# A nanobody against a cupin domain protein, one substitution at a time

The binder covered a patch of short strands and loops on its target, a cupin domain-containing protein from Pseudomonadota. This surface combined acidic side chains, a few hydrophobic ones and stretches of backbone available for hydrogen bonding. All structures and changes in binding described here were computed, and none was observed experimentally.

Target sequence: MSTQAGTILNGEGEVFANSHGSVERIVLHAGGSIARHNHPGQDVIVTVLSGGLDVVLDDGEKHPLYAGDTLAFNGRHYFAADATADTVAIHTTIRE

Starting nanobody: EVQLVESGGGLVQAGGSLRLSCVASGITIEGRKMAWYRQPPGNERDWVATIRSYIMNYADSVKGRFTVSRDNAKNTLYLQMNSLEPEDTATYYCWDKLSDIWGQGTLVTVSS

A model of the two together, with the target as the first chain:
Amino acid sequence: MSTQAGTILNGEGEVFANSHGSVERIVLHAGGSIARHNHPGQDVIVTVLSGGLDVVLDDGEKHPLYAGDTLAFNGRHYFAADATADTVAIHTTIRE
Amino acid sequence: EVQLVESGGGLVQAGGSLRLSCVASGITIEGRKMAWYRQPPGNERDWVATIRSYIMNYADSVKGRFTVSRDNAKNTLYLQMNSLEPEDTATYYCWDKLSDIWGQGTLVTVSS
């Protein structure tokens, strides 16, 4: 049973979730992908910690992201991405 | 009881395509970490592709040629294999991480 207020998380998967949103750590090998999807009623923030993502919004709006870049968009838009290198990213949703 | 049943294997010419199916029962596959593995003749089982939620990863040897996907309504995992090479010849297995259950496999033979 932990007595610490904070927890260090360094693996893939859910970092945090509540009724207001969620945070997920995404780990992709080069050539891996994130399938096309959306998050209606939420805002989406994607931050690349290492590697790179070729993001496409709504099947056409391209956003190449590199380590240190953050992309923010309304979740009604469809998101897909391909990893251009071994990539770690943080995917955050916030309910409107 | 969890069961995974692969199908869609067969004999195909180099450069051809096949789509493998893995029909699941006893679990709902949506969101689960699942994978395809393959065992070439006389060799050990090798990882091919993994899917979890929207996230897909691939072995170097199949990147750009193979795509993993699922149809939640049919409770089925797929492996689309394009630009097949003789080195892709193997028995292909579906695996569910949580249950640690494997299918019986489906044989793919790629002739030159």
């Amino acid at each position: 049973m932990s007595t610490q207020a904070g927890t260090i998380l360094n693996g893939e998967g859910e970092v945090f979730a509540n009724s207001h949103g969620s945070v997920e750590r995404i780990v992709l090998h080069a050539g891996g992908s994130i399938a096309r999807h959306n998050h209606p009623g939420q805002d989406v923030i994607v931050t690349v910690l290492s590697g790179g993502l070729d993001v496409v919004l709504d099947d056409g709006e391209k956003h190449p992201l590199y380590a240190g870049d953050t992309l923010a968009f309304n979740g009604r838009h469809y998101f897909a991405a391909d990893a251009t290198a071994d990539t770690v990213a943080i995917h955050t949703t916030i309910r409107e | 009881e969890v069961q995974l049943v692969e199908s869609g294997g067969g004999l195909v010419q180099a450069g051809g395509s096949l789509r493998l199916s893995c029909v699941a029962s006893g679990i709902t596959i949506e969101g689960r970490k699942m994978a395809w593995y393959r065992q070439p003749p006389g060799n050990e089982r090798d990882w091919v592709a993994t899917i979890r939620s929207y996230i897909m990863n691939y072995a170097d040897s199949v990147k750009g040629r193979f795509t993993v996907s699922r149809d939640n309504a049919k409770n089925t995992l797929y492996l689309q294999m394009n630009s097949l090479e003789p080195e892709d010849t193997a028995t292909y297995y579906c695996w569910d991480k949580l249950s640690d259950i494997w299918g019986q496999g489906t044989l793919v033979t790629v002739s030159s």

Numbering runs sequentially along each chain and follows no antibody scheme.

At the start, most contacts came from the binder's CDR2 loop, which ran from Arg52 to Asn57 at the interface and carried every position tested. In CDR1, Lys33 formed a salt bridge with target Glu12. From the framework, Trp47 rested on target His29, while Lys63 hydrogen-bonded to the backbone of target Ala30 and touched Gly31.

## 1. Arg52 to Ser

Changing binder Arg52 to Ser made the nanobody less likely to bind, by the model, than the starting design. Arginine had formed salt bridges with target Glu12 and Glu24, whereas the variant had no reliable pose. Serine was probably too short to lie against Glu12.

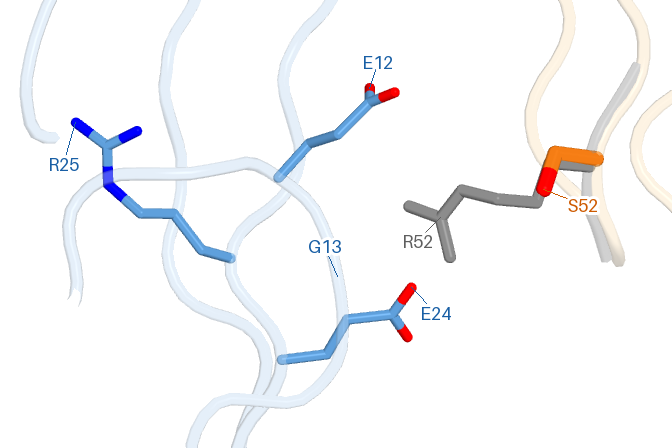
Arg52 to Ser near target Glu12 and Glu24, with the old side chain gray, the new one orange and target residues blue. Dashes in these pictures mark polar contacts in a single prediction; the text goes by what most predictions agree on, which may be fewer bonds.

## 2. Tyr54 to Lys

Binder Tyr54 to Lys lowered the predicted likelihood of binding. Tyrosine had packed against target Ala35 and His37, with a backbone-to-backbone hydrogen bond to Ala35. The variant could not be placed confidently, perhaps because a flexible chain replaced a broad, flat ring poorly.

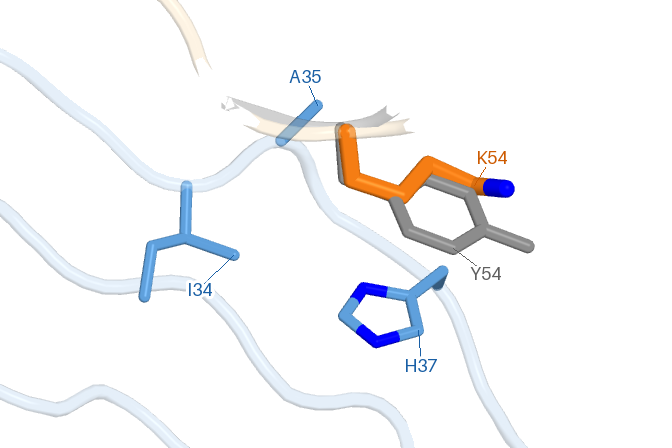
Tyr54 to Lys beside target Ala35 and His37.

## 3. Tyr54 to Ile

With Tyr54 to Ile, the model rated binding far less likely. No dependable pose emerged to compare with the ring's contacts on target Ala35 and His37. Hydrophobicity alone was evidently insufficient, and isoleucine's branching next to the backbone may have been awkward here.

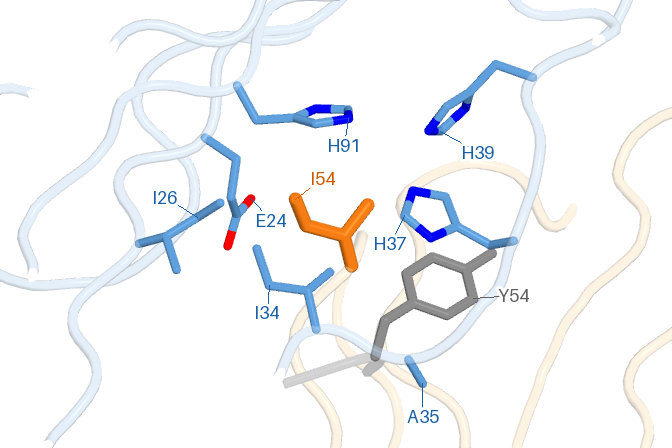
Tyr54 to Ile with target Ile34, Ala35, His37 and nearby residues.

## 4. Tyr54 to Phe

Tyr54 to Phe left the modelled chance of binding about the same. Phenylalanine kept the backbone bond to target Ala35 and the packing on Ala35 and His37, suggesting that the hydroxyl contributed little. With nothing gained, tyrosine stayed.

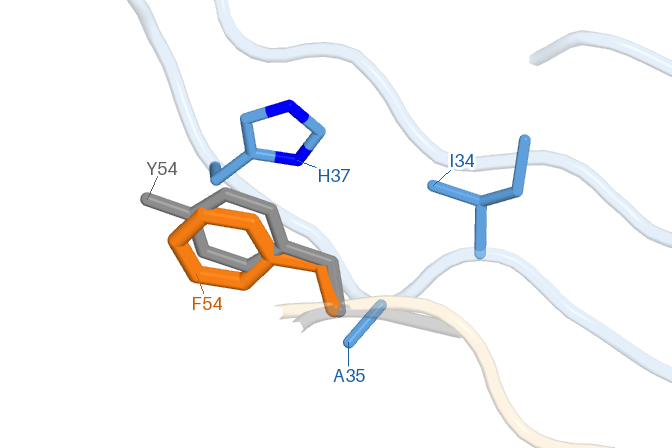
Tyr54 to Phe next to target Ala35 and His37.

## 5. Asn57 to Ser

The model judged binder Asn57 to Ser far less likely to bind. Asparagine had hydrogen-bonded to the backbone of target Val27 and His29 and packed on Leu28 and His29. The variant's placement was uncertain, but a short hydroxyl side chain presumably could not span the same backbone groups.

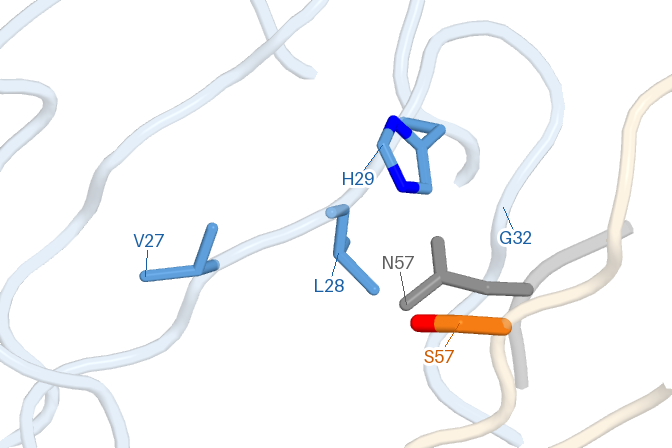
Asn57 to Ser near target Val27, Leu28 and His29.

## 6. Asn57 to Lys

Asn57 to Lys also made predicted binding far less likely, and gave no trustworthy pose. Lysine can donate hydrogen bonds, but its side chain cannot accept them and was probably too long to fit against target Val27 and His29. The starting design remained the best design so far.

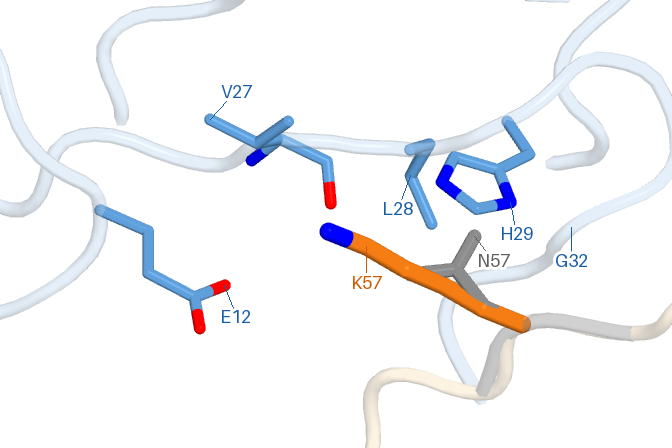
Asn57 to Lys, overlaid on the earlier design's pose, near target Val27, Leu28 and His29.

## 7. Ile55 to Ala

Binder Ile55 to Ala was more likely to bind, by the model, and became the best design so far. Isoleucine had packed on target Ile26 and Leu28; alanine only grazed those residues and Ser33. Meanwhile, binder Arg52 gained packing on target Glu12 but lost its salt bridge to Glu24, and binder Met56 gained packing on target Ser33. The smaller residue may have let the loop settle differently, though the contacts did not clearly explain the improvement.

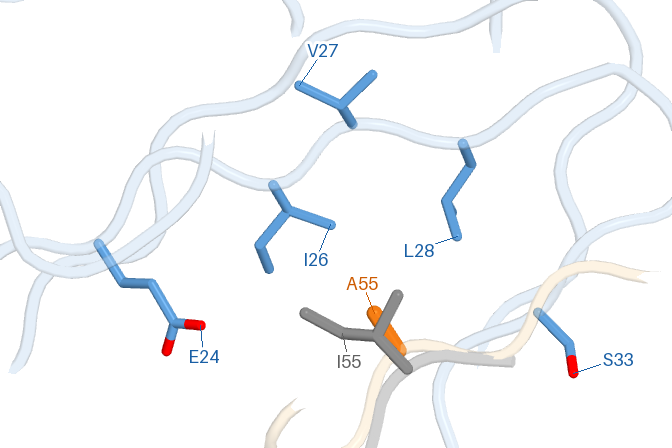
Ile55 to Ala facing target Ile26, Leu28 and Ser33.

## 8. Met56 to Leu

Added to Ala55, binder Met56 to Leu raised the predicted likelihood of binding and was carried forward. Leucine preserved the backbone-to-backbone hydrogen bond with target Ser33 but gave up methionine's packing on Ser33 and Ala35. The contacts offered no reason for the gain, although a less flexible side chain might have helped.

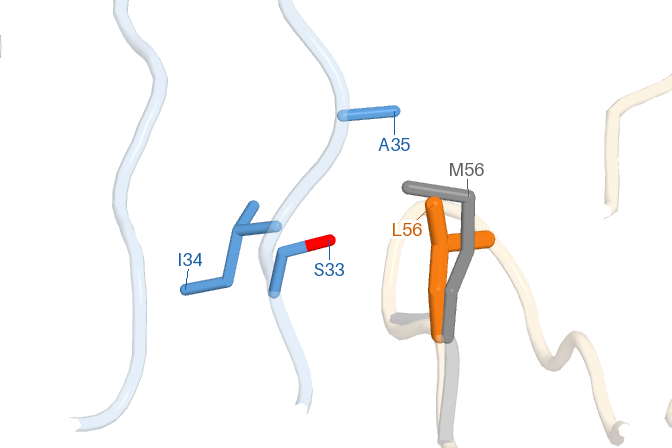
Met56 to Leu alongside target Ser33, Ile34 and Ala35.

## 9. Arg52 to Leu

Arg52 to Leu made binding more likely still in the model, so the best design so far now carried Leu52, Ala55 and Leu56. Arginine had packed on target Glu12 and formed a salt bridge with it; leucine instead lay against Glu12 and Gly13. Binder Ser53 gained a hydrogen bond to target Glu24 and binder Leu56 gained packing on target Ala35, while binder Asn57 lost its packing on target His29. In this background, a close fit apparently counted for more than the positive charge.

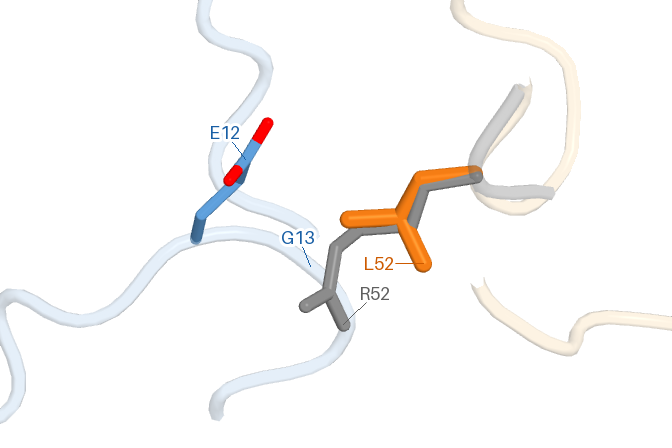
Arg52 to Leu by target Glu12 and Gly13.

## 10. Leu52 to Glu

Binder Leu52 to Glu was predicted to be less likely to bind than the best design so far. Glutamate still touched target Glu12 but lost the contact with Gly13. It also brought two negative charges close together, a plausible source of repulsion.

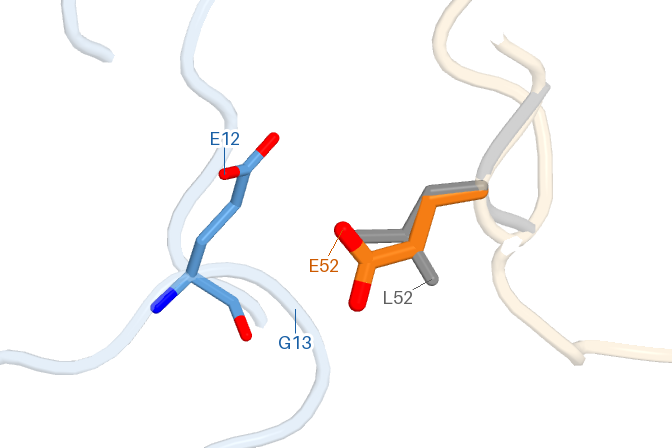
Leu52 to Glu by target Glu12 and Gly13.

## 11. Tyr54 to Pro

The modelled chance of binding fell steeply with Tyr54 to Pro. Proline retained the backbone bond to target Ala35 and the contact with His37, but packed on Ile34 in place of Ala35. Binder Ser53 also lost its hydrogen bond to target Glu24. Beyond removing the aromatic ring, proline may have constrained the loop unfavorably.

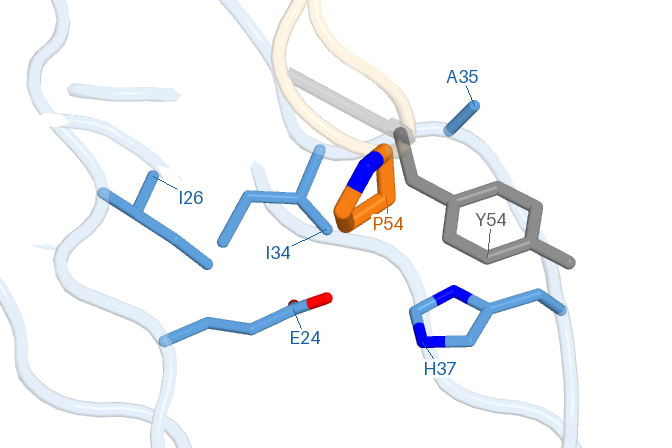
Tyr54 to Pro with target Glu24, Ile34, Ala35 and His37.

## 12. Asn57 to Thr

Asn57 to Thr left the nanobody far less likely to bind, according to the model, and without a credible pose. Asparagine had still been bonding to the backbone of target Val27 and His29 and packing on Leu28. Like serine, threonine probably lacked the amide's reach and geometry.

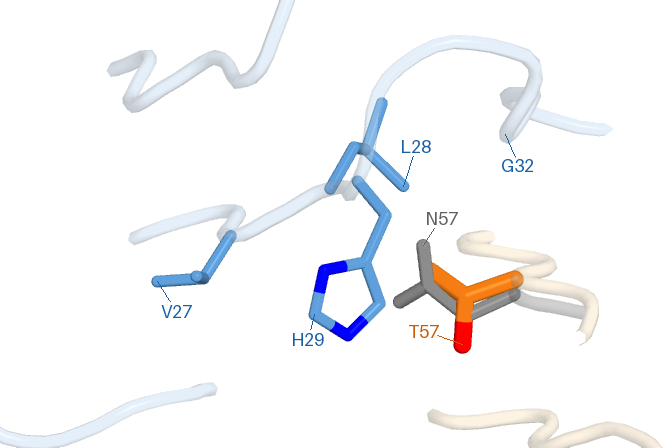
Asn57 to Thr near target Val27, Leu28 and His29.

## 13. Asn57 to Tyr

For Asn57 to Tyr, binding was again computed to be far less likely. The model found no convincing placement. A bulky ring presumably could not occupy the space where asparagine met the backbone of target Val27 and His29.

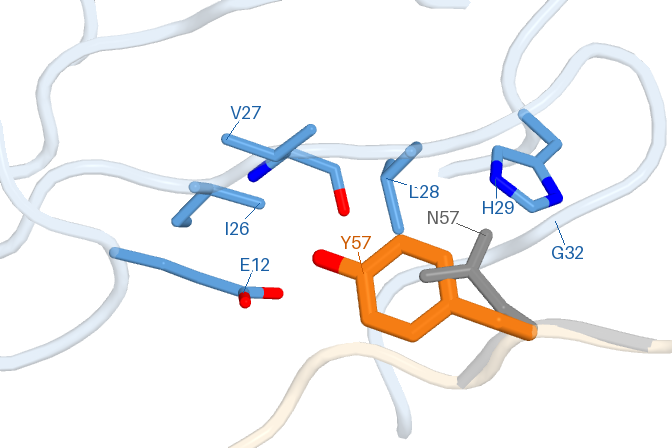
Asn57 to Tyr, superimposed on the earlier design's pose, near target Val27, Leu28 and His29.

## 14. Tyr54 to Lys

Repeated on the best design so far, Tyr54 to Lys again made predicted binding less likely. This time there was a pose to examine: lysine kept the backbone bond to target Ala35 and touched His37, but no longer packed on Ala35. That supported the idea that the ring supplied useful surface.

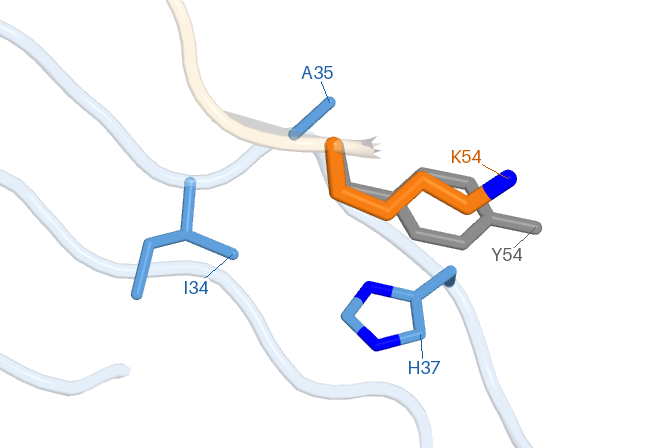
Tyr54 to Lys with target Ile34, Ala35 and His37.

## 15. Tyr54 to Gln

Tyr54 to Gln reduced the likelihood of binding in the model. Like lysine, glutamine held the backbone bond to target Ala35 and the His37 contact while losing the packing on Ala35. Since glutamine is neutral, the shared shortcoming was probably shape more than charge.

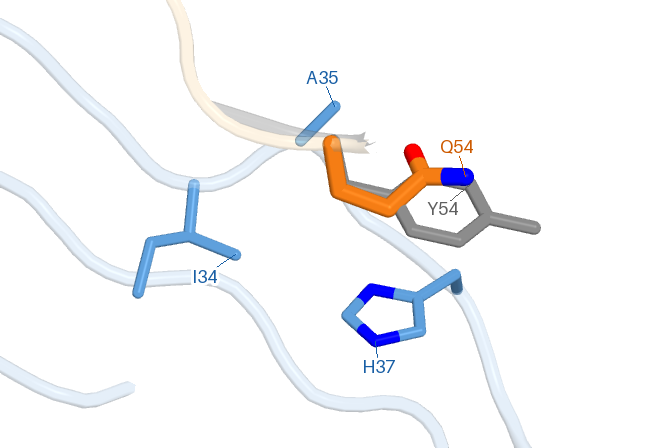
Tyr54 to Gln beside target Ala35 and His37.

## 16. Asn57 to Asp

By the model, Asn57 to Asp was less likely to bind, though the drop was smaller than for the other substitutions here. Aspartate kept the packing on target Leu28 and the bond to the His29 backbone, adding packing and a further hydrogen bond with His29. It lost the bond to the Val27 backbone, probably because a carboxylate cannot donate hydrogen as an amide does.

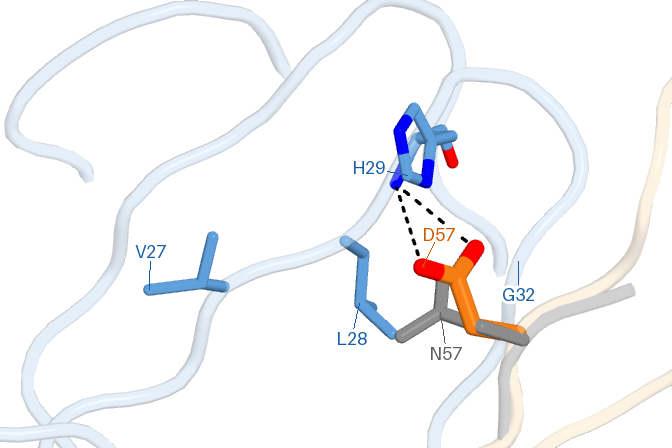
Asn57 to Asp near target Val27, Leu28 and His29.

## What the target wants from a binder

The best design overall came from trial 9 and combined Ile55 to Ala, Met56 to Leu and Arg52 to Leu. The model rated it far more likely to bind than the start, with moderate confidence in its interface.

Final nanobody: EVQLVESGGGLVQAGGSLRLSCVASGITIEGRKMAWYRQPPGNERDWVATILSYALNYADSVKGRFTVSRDNAKNTLYLQMNSLEPEDTATYYCWDKLSDIWGQGTLVTVSS

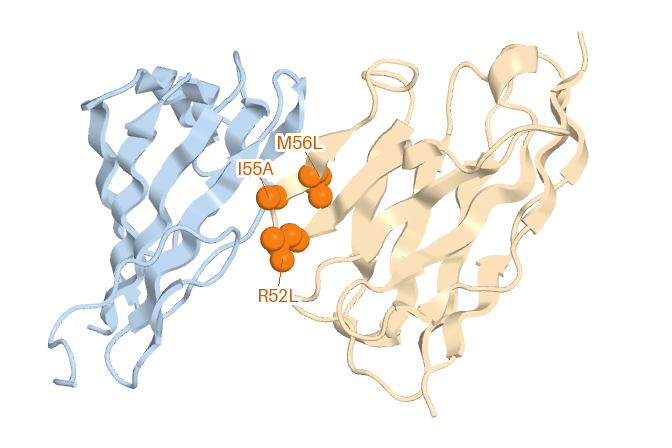
The final complex, with the target pale blue, the binder pale orange and the side chains changed from the start as orange spheres.

The predictions favored a CDR2 that paired with the target's backbone. Binder position 57 was the least tolerant, preferring asparagine's amide against target Val27 and His29. Position 54 favored an aromatic ring, tyrosine or phenylalanine, over target Ala35 and His37, and the backbones of positions 54 and 56 bonded to target Ala35 and Ser33.

Around these anchors, the model preferred leucine at binder position 52 against target Glu12 and Gly13, a small alanine at 55 and leucine at 56. Binder Lys33, Trp47, Ser53 and Lys63 contacted target Glu12, His29, Glu24 and Ala30, respectively, but were never varied. The predictions argued against a very short or acidic side chain at 52, a nonaromatic residue at 54 and every replacement tried for Asn57.